The target is the bacterial regulatory protein RecX: MENDAYKELSKQYSRRFGKIAVDKRFIMTEELKVAMAEQIEDDISNKPHRLIGQILLEKGWMTDEQIEIVLRELHNVDD

The starting nanobody, numbered sequentially along its chain, is: QVQLVESGGGLVQPGGRLRLSCAASGFSFKIIMMQWYRQSPGTERELVAAILVVSRPQDYGDSVKGRFTISRDNAKTTVYLEMNSLKPEDTATYYCSATIVTGSYWGRGTQVTVSS

Folding the sequences together gives this model.
Amino acid sequence: MENDAYKELSKQYSRRFGKIAVDKRFIMTEELKVAMAEQIEDDISNKPHRLIGQILLEKGWMTDEQIEIVLRELHNVDD
Amino acid sequence: QVQLVESGGGLVQPGGRLRLSCAASGFSFKIIMMQWYRQSPGTERELVAAILVVSRPQDYGDSVKGRFTISRDNAKTTVYLEMNSLKPEDTATYYCSATIVTGSYWGRGTQVTVSS
Repeated sequence: MENDAYKELSKQYSRRFGKIAVDKRFIMTEELKVAMAEQIEDDISNKPHRLIGQILLEKGWMTDEQIEIVLRELHNVDD
Repeated sequence: QVQLVESGGGLVQPGGRLRLSCAASGFSFKIIMMQWYRQSPGTERELVAAILVVSRPQDYGDSVKGRFTISRDNAKTTVYLEMNSLKPEDTATYYCSATIVTGSYWGRGTQVTVSS
């Protein structure tokens, strides 16, 4: 279902999302590294691709509210 | 009441062009990415084009590079697919998709038929 274009855009998003989440101290750098590695491992293993925020939610490392804060900042910076 | 509504499909001759639109409404969650997929009977759905709503990078499936362009309006509620140099192989139902943190939503599709 996914192809390289979708996954590549998702990886670009993950880097920017992650930087803001760490800067706001919602997660530690180590937690971001683990989540990004899991995203890559899912792709290598042909498992369904998850966006970085979904992985962080499922691990209990970010809340819905924290994710919303990061997304609002992403939209404000790029708009 | 999340909704994605595709429009702009139709019958066109080879070499022609069409512009598809996808209007997103009712999303209380921030949309991260929007995409166009297509599917012909008896085949799997194929990604045609995708665009990140933030920062605006975009990418395309190999079969449409150079011929199709994805774009979005400034309000981030509508995405477009400009299709040029259409071929019979482009005949398919085209679906819009919007991706939020936890998954994707899909429209009902619009038919594009390229035939003499």

Every structure and effect on binding described here comes from computation, not experiment.

With serine in place of the binder's Ile32 and glycine in place of Ser55, binding is predicted to deteriorate sharply. In the parent, the best design so far, Ile32 of CDR1 nestles against RecX Tyr13, Leu51 and Leu71, while Ser55 of CDR2 only grazes RecX Arg16 and Asp78. The mutant cannot be placed reliably on the target. Lost hydrophobic packing is a plausible cause, though either mutation could contribute, and neither is kept.

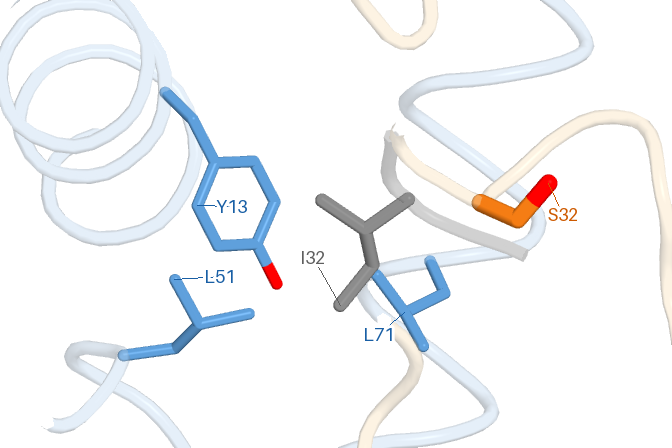
Serine (orange) in place of Ile32 (gray), laid onto the parent's pose, with RecX Tyr13, Leu51 and Leu71 in blue. Here and below, any dashes link polar atoms that lie close in one sampled model; the text goes by what most predictions agree on, which may be fewer bonds.

For phenylalanine in place of Lys30, the predicted outcome is essentially unchanged affinity. This CDR1 lysine lies against RecX Leu71 and His75, and the ring keeps both contacts while also reaching Glu68 and Arg72 on the same helix. A broader footprint is not automatically a better one, and the parent stays.

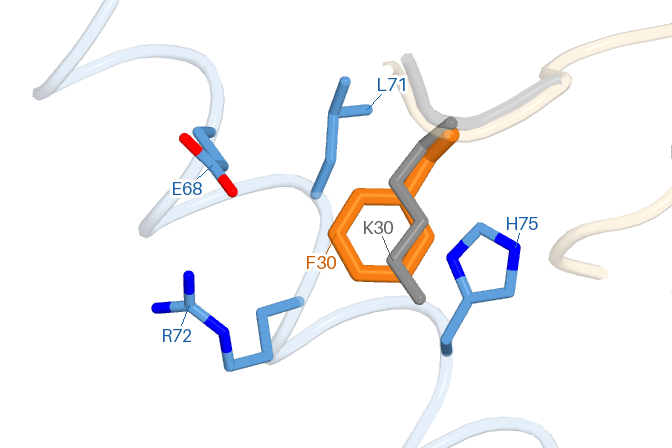
Phenylalanine in place of Lys30, beside RecX Glu68, Leu71, Arg72 and His75.

Phenylalanine in place of Lys30, now with serine in place of Gln58, appears in the model to leave the nanobody better at binding. The ring makes the same contacts as before, and position 58 in CDR2 merely brushes RecX Leu9 with either side chain. Comparison with the previous mutant points to Ser58, alone or in concert with Phe30, although the contacts do not show why. This mutant becomes the parent.

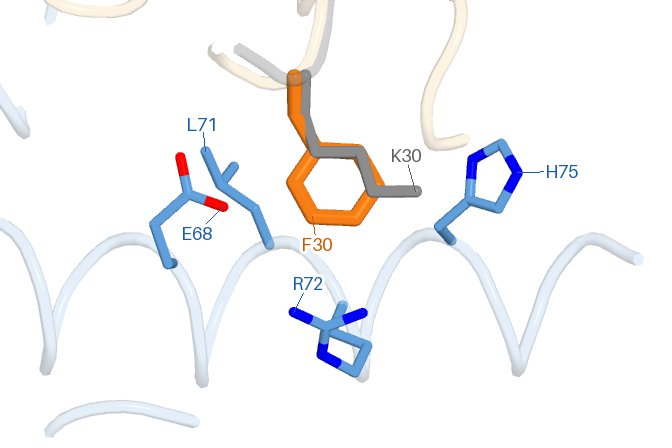
Phenylalanine in place of Lys30 in the double mutant, with RecX Glu68, Leu71, Arg72 and His75.

With valine in place of Pro57, the computed strength of binding grows. This CDR2 position trades a contact with RecX Gln12 for one with Leu9, and the binder's Met33 now reaches RecX Ser10. Valine suits a nonpolar partner such as leucine, and removing proline's backbone constraint may let the loop settle differently. Val57 is carried forward.

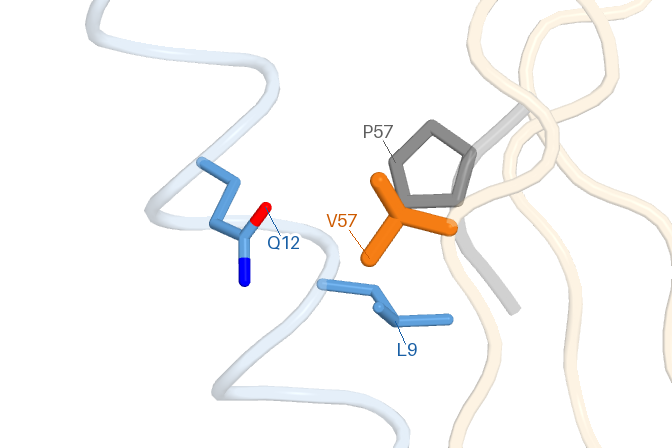
Valine in place of Pro57, near RecX Leu9 and Gln12.

The binder next receives alanine in place of Val54 and arginine in place of Ser104, and the predicted result is an improvement. Ala54 in CDR2 retains valine's contact with RecX His75. In CDR3, where serine hardly reaches RecX Tyr6, arginine lies against that ring and hydrogen bonds to the residue, as the binder's Thr99 now also does. Closer engagement of Tyr6 is an attractive explanation, but the mutations are not tested separately. Both join the parent.

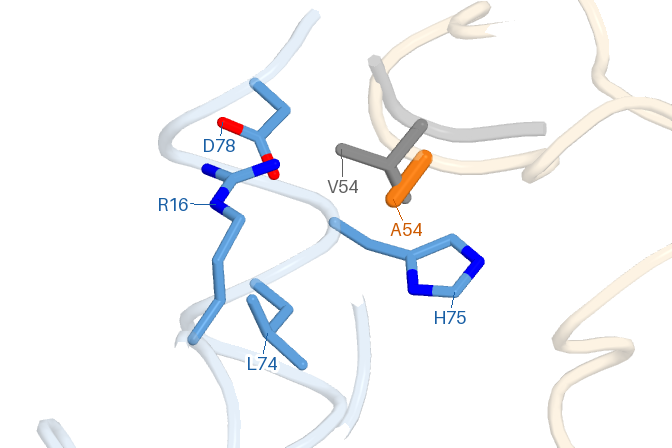
Alanine in place of Val54, with RecX Arg16, Leu74, His75 and Asp78.

With arginine in place of Phe30, expected affinity is about unaltered. The ring's packing against RecX Leu71, Arg72 and His75 gives way to a salt bridge with Glu68, at the price of a positive charge near the target's Arg72. The binder's Phe29 meanwhile moves onto RecX Glu68, Leu71 and Arg72. Gains and losses seem to cancel, and Phe30 stays.

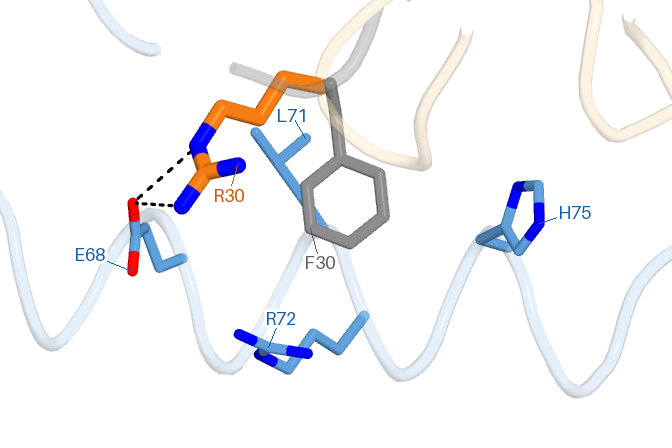
Arginine in place of Phe30, beside RecX Glu68, Leu71, Arg72 and His75.

After arginine is put in place of Ala54, modelled binding deteriorates greatly. Alanine simply rests on RecX His75, whereas arginine adds a hydrogen bond to it and reaches Asp78. However, the binder's framework Lys76 loses its hydrogen bond to the His75 backbone. A site that accepts valine and alanine may fit a long, charged residue only by disturbing its neighbours. The parent keeps Ala54.

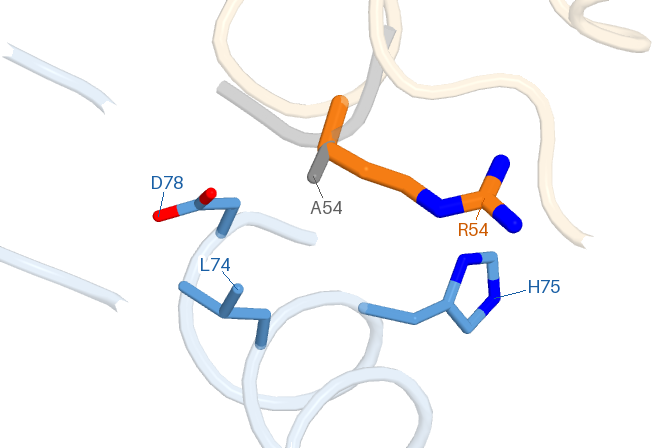
Arginine in place of Ala54, with RecX Leu74, His75 and Asp78.

For serine in place of Asp59 and lysine in place of Thr99, the prediction is a large loss of affinity. Ser59 in CDR2 still touches RecX Ala5 and Leu9 and adds a hydrogen bond to the Ala5 backbone. Lys99 stays against RecX Leu51, but threonine's hydrogen bond to Tyr6 disappears, along with the packing of the binder's Arg104 on that ring. A looser hold on Tyr6 may outweigh new contacts elsewhere, such as binder Thr102 with RecX Gln54. Both mutations are dropped.

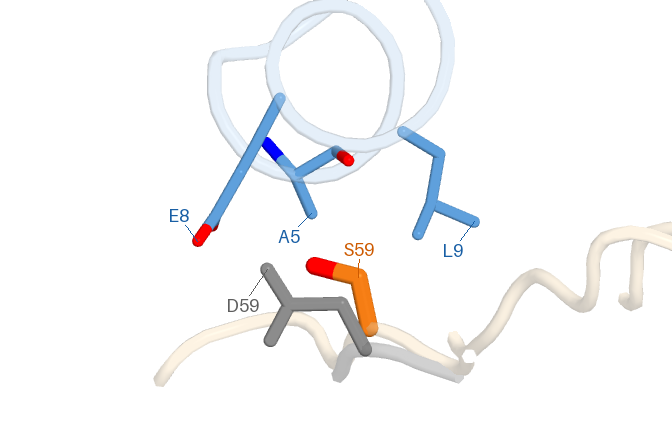
Serine in place of Asp59, near RecX Ala5, Glu8 and Leu9.

In the model, valine in place of Phe30 with leucine in place of Ile32 leaves the nanobody far worse at binding. The parent's residues together cover RecX Tyr13, Leu51, Leu71, Arg72 and His75, while the mutant yields no trustworthy complex. Both replacements are hydrophobic, which suggests that CDR1 needs a particular shape as well as nonpolar character. The parent stands.

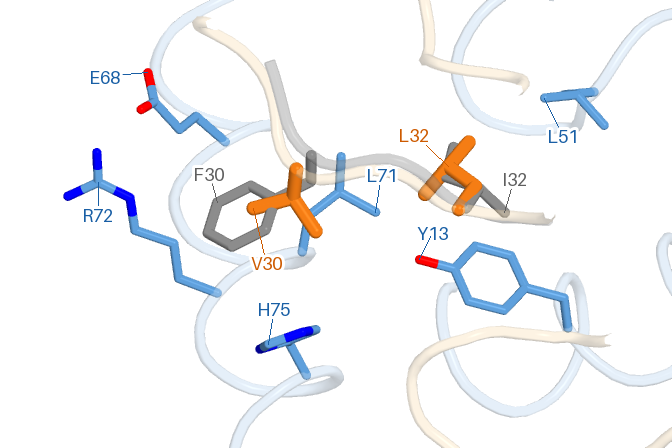
Valine in place of Phe30 and leucine in place of Ile32, with RecX Tyr13, Leu51, Leu71, Arg72 and His75.

With tryptophan in place of both Ile32 and Val101, the predicted strength of binding shrinks drastically. In the parent, Ile32 meets RecX Tyr13, Leu51 and Leu71, and Val101 of CDR3 sits against RecX Gly53 and Ile67. Two bulky rings may overfill these sites, but the mutant's placement is too uncertain to tell. Neither is retained.

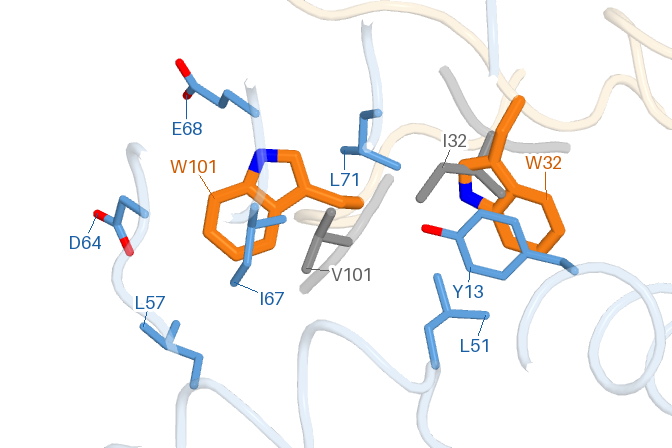
Tryptophan in place of Ile32 and Val101, among RecX Tyr13, Leu51, Leu57, Ile67 and Leu71.

A single change is made, methionine in place of Ile32, and the computed outcome is a steep decline in binding. No dependable arrangement replaces isoleucine's fit against RecX Tyr13, Leu51 and Leu71. Here position 32 alone is responsible. Methionine is nonpolar but longer, unbranched and more flexible, so the site probably prefers a compact, branched shape. Ile32 remains.

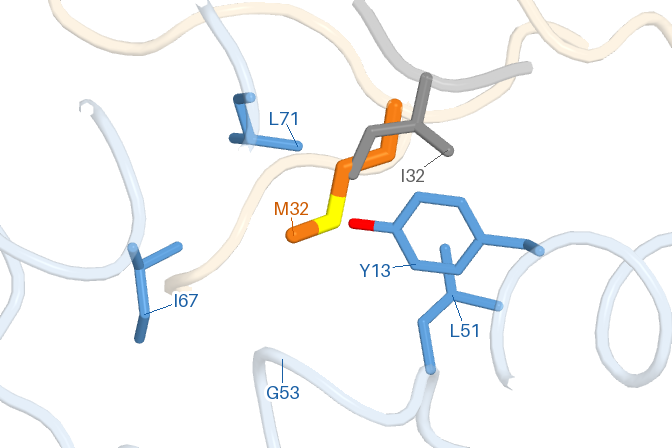
Methionine in place of Ile32, with RecX Tyr13, Leu51, Gly53, Ile67 and Leu71.

With lysine in place of Thr99 and asparagine in place of Arg104, predicted affinity is severely compromised. This time Lys99 preserves both the RecX Leu51 contact and the hydrogen bond to Tyr6, and even leans on the ring. The shorter Asn104, however, finds no lasting partner, and the binder's Met33 and Leu47 lose RecX Ser10 and Ala5, respectively. Both Lys99 mutants thus lack arginine's packing on Tyr6, a possible shared cause. The parent is unchanged.

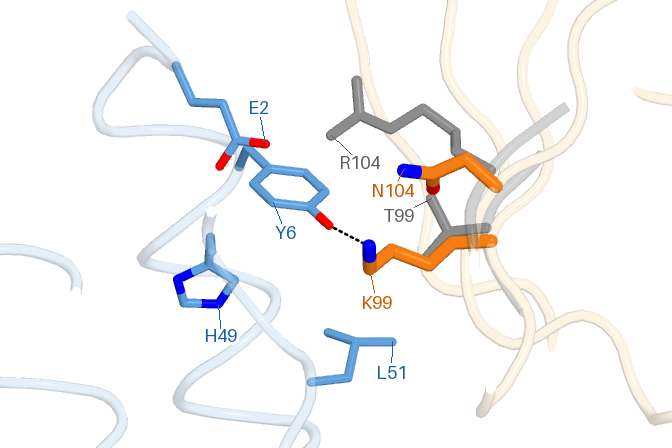
Lysine in place of Thr99 and asparagine in place of Arg104, with RecX Glu2, Tyr6, His49 and Leu51.

With aspartate in place of Ser55 and threonine in place of Arg104, binding is expected to deteriorate markedly. Asp55 turns a glancing contact with RecX Arg16 into a salt bridge. Yet Thr104 scarcely reaches RecX Tyr6, and the binder's Thr99 loses its hydrogen bond there. The new charge pair may be poor compensation for loosening that site, and the mutant is set aside.

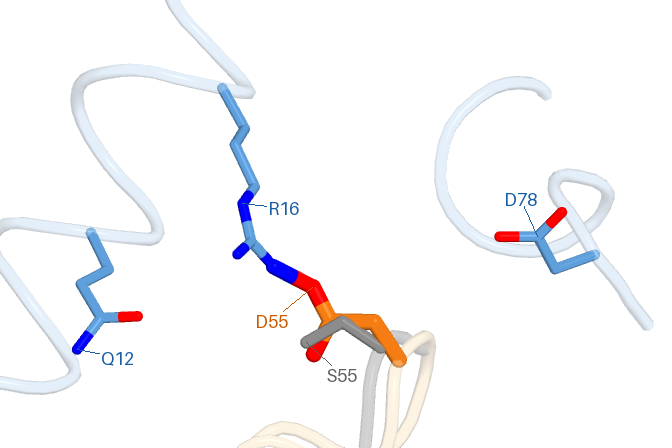
Aspartate in place of Ser55, near RecX Gln12, Arg16 and Asp78.

For leucine in place of Phe30, the predicted outcome is a loss of affinity. Where phenylalanine spans RecX Leu71, Arg72 and His75, leucine only skims Leu71. The binder's Phe29 picks up contacts on that helix, but its Ala54 loses RecX His75. Since lysine, phenylalanine and arginine perform similarly here, reach may matter more than hydrophobicity. Phe30 is retained.

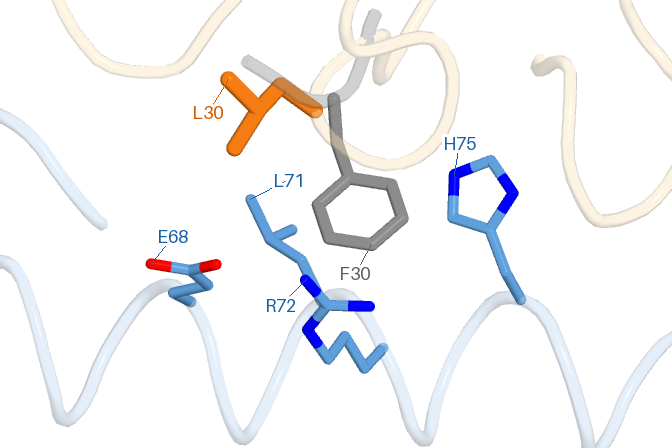
Leucine in place of Phe30, beside RecX Glu68, Leu71, Arg72 and His75.

Serine in place of Phe30 with aspartate in place of Ser55 appears, in the model, to make binding much worse. Ser30 hydrogen bonds to RecX Glu68 and touches Leu71 but gives up Arg72 and His75, while Asp55 again pairs with RecX Arg16. The new polar bonds may not repay the lost packing and the cost of shedding water. Asp55 is not tested alone, so its share is unclear, and neither mutation is kept.

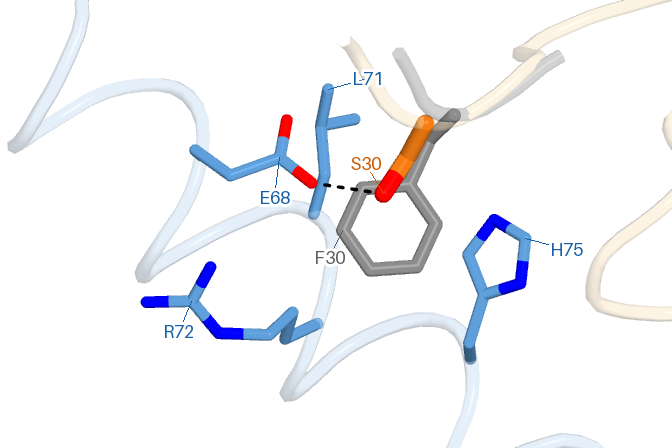
Serine in place of Phe30, with RecX Glu68, Leu71, Arg72 and His75.

With isoleucine in place of Met33 and lysine in place of Asp59, the modelled strength of binding shrinks. Met33 of CDR1 stretches across RecX Tyr6, Leu9 and Ser10, whereas isoleucine reaches only Tyr6. Lys59 keeps aspartate's contacts with RecX Ala5 and Leu9 despite the reversed charge, but the binder's framework Leu47 leaves Ala5 and Tyr6. Thinner packing along this helix may outweigh gains elsewhere, including a hydrogen bond from binder Ser55 to RecX Arg16. The parent stays.

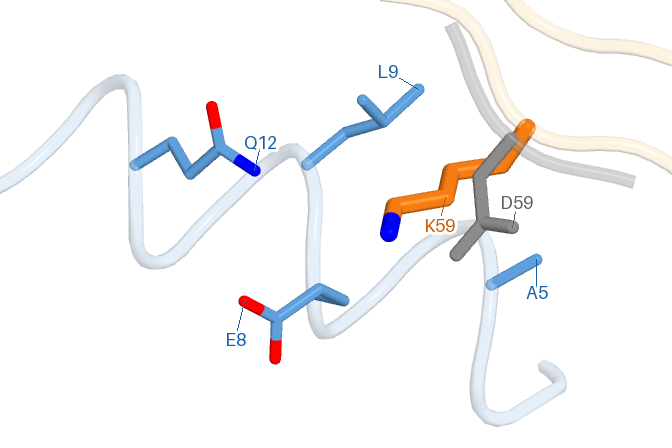
Lysine in place of Asp59, near RecX Ala5, Glu8, Leu9 and Gln12.

The binder receives aspartate in place of both Phe30 and Ile32, and the predicted result is a large decline in binding. No credible bound structure emerges. In the parent's arrangement, these negative charges would replace the nonpolar packing around RecX Leu51 and Leu71 and sit near Glu68, which is likely unfavorable on both grounds. The mutations are discarded.

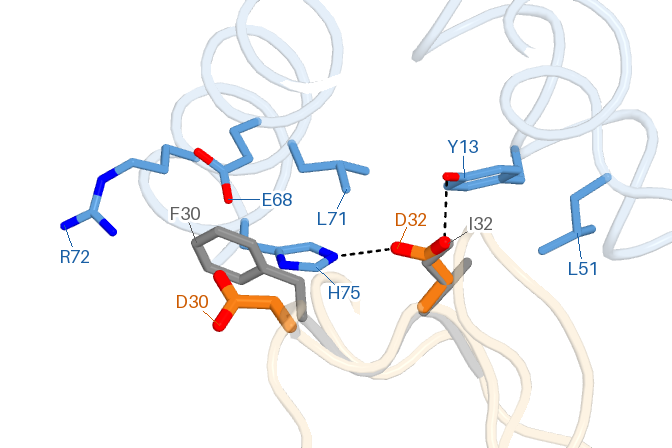
Aspartate in place of Phe30 and Ile32, with RecX Tyr13, Leu51, Glu68, Leu71, Arg72 and His75.

With tryptophan in place of Ile32 alone, computed affinity is heavily compromised. The ring keeps isoleucine's partners, RecX Tyr13, Leu51 and Leu71, adds Phe17 and Gly53, and hydrogen bonds to Tyr13. The binder's Thr99, however, loses its hydrogen bond to RecX Tyr6. The local contacts do not explain the drop, though the extra bulk may shift the rest of the interface. Ile32 is kept.

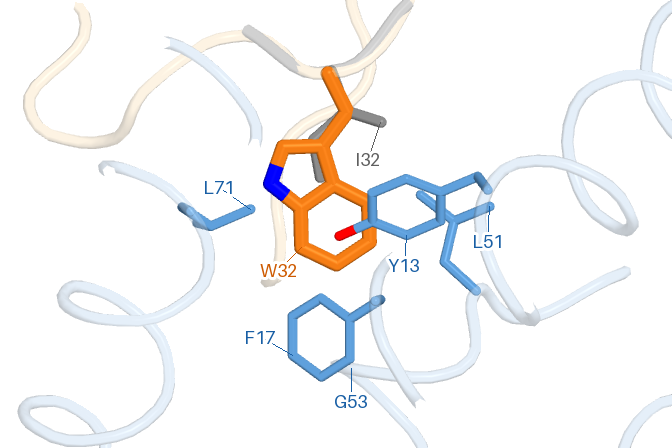
Tryptophan in place of Ile32, among RecX Tyr13, Phe17, Leu51, Gly53 and Leu71.

The best design overall carries Phe30, Ala54, Val57, Ser58 and Arg104. Its complex is modelled with confidence, and it is predicted to bind far better than the starting nanobody: QVQLVESGGGLVQPGGRLRLSCAASGFSFFIIMMQWYRQSPGTERELVAAILVASRVSDYGDSVKGRFTISRDNAKTTVYLEMNSLKPEDTATYYCSATIVTGRYWGRGTQVTVSS

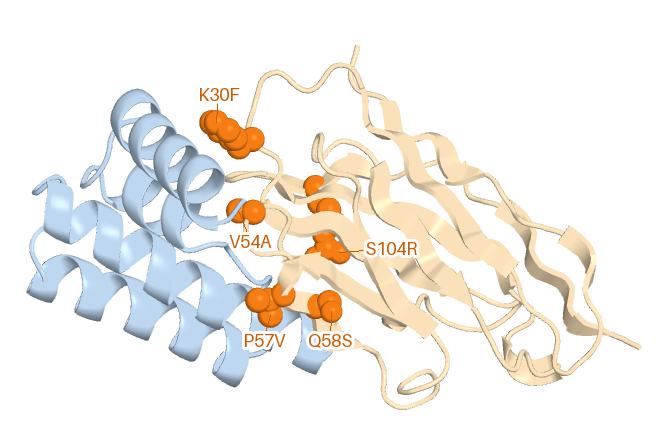
The final complex, with RecX in pale blue, the nanobody in pale orange and side chains that differ from the start as orange spheres.

Against RecX, the predictions favor isoleucine at binder position 32, fitted to the target's Tyr13, Leu51 and Leu71. They also favor surrounding the target's Tyr6, with Met33, Gln35 and Leu47 supplying packing, Thr99 a hydrogen bond, and Arg104 both. Position 30 suits a long or aromatic side chain along the target's Glu68 to His75 stretch, and position 54 a small one beside His75. Valine is preferred to proline at 57 and, alongside Phe30, serine to glutamine at 58, although neither makes a steady contact in the final complex. The binder's Leu52, Asp59 and Val101 add packing, and its framework Arg72 and Lys76 form salt bridges with RecX Asp79, but none of these is varied alone.

The predictions argue against methionine or tryptophan at 32, leucine at 30 and arginine at 54. Less directly, since the evidence comes from double mutants, they discourage acidic residues at 30 and 32 and changes that loosen the hold on the target's Tyr6, even when a new hydrogen bond or salt bridge forms elsewhere.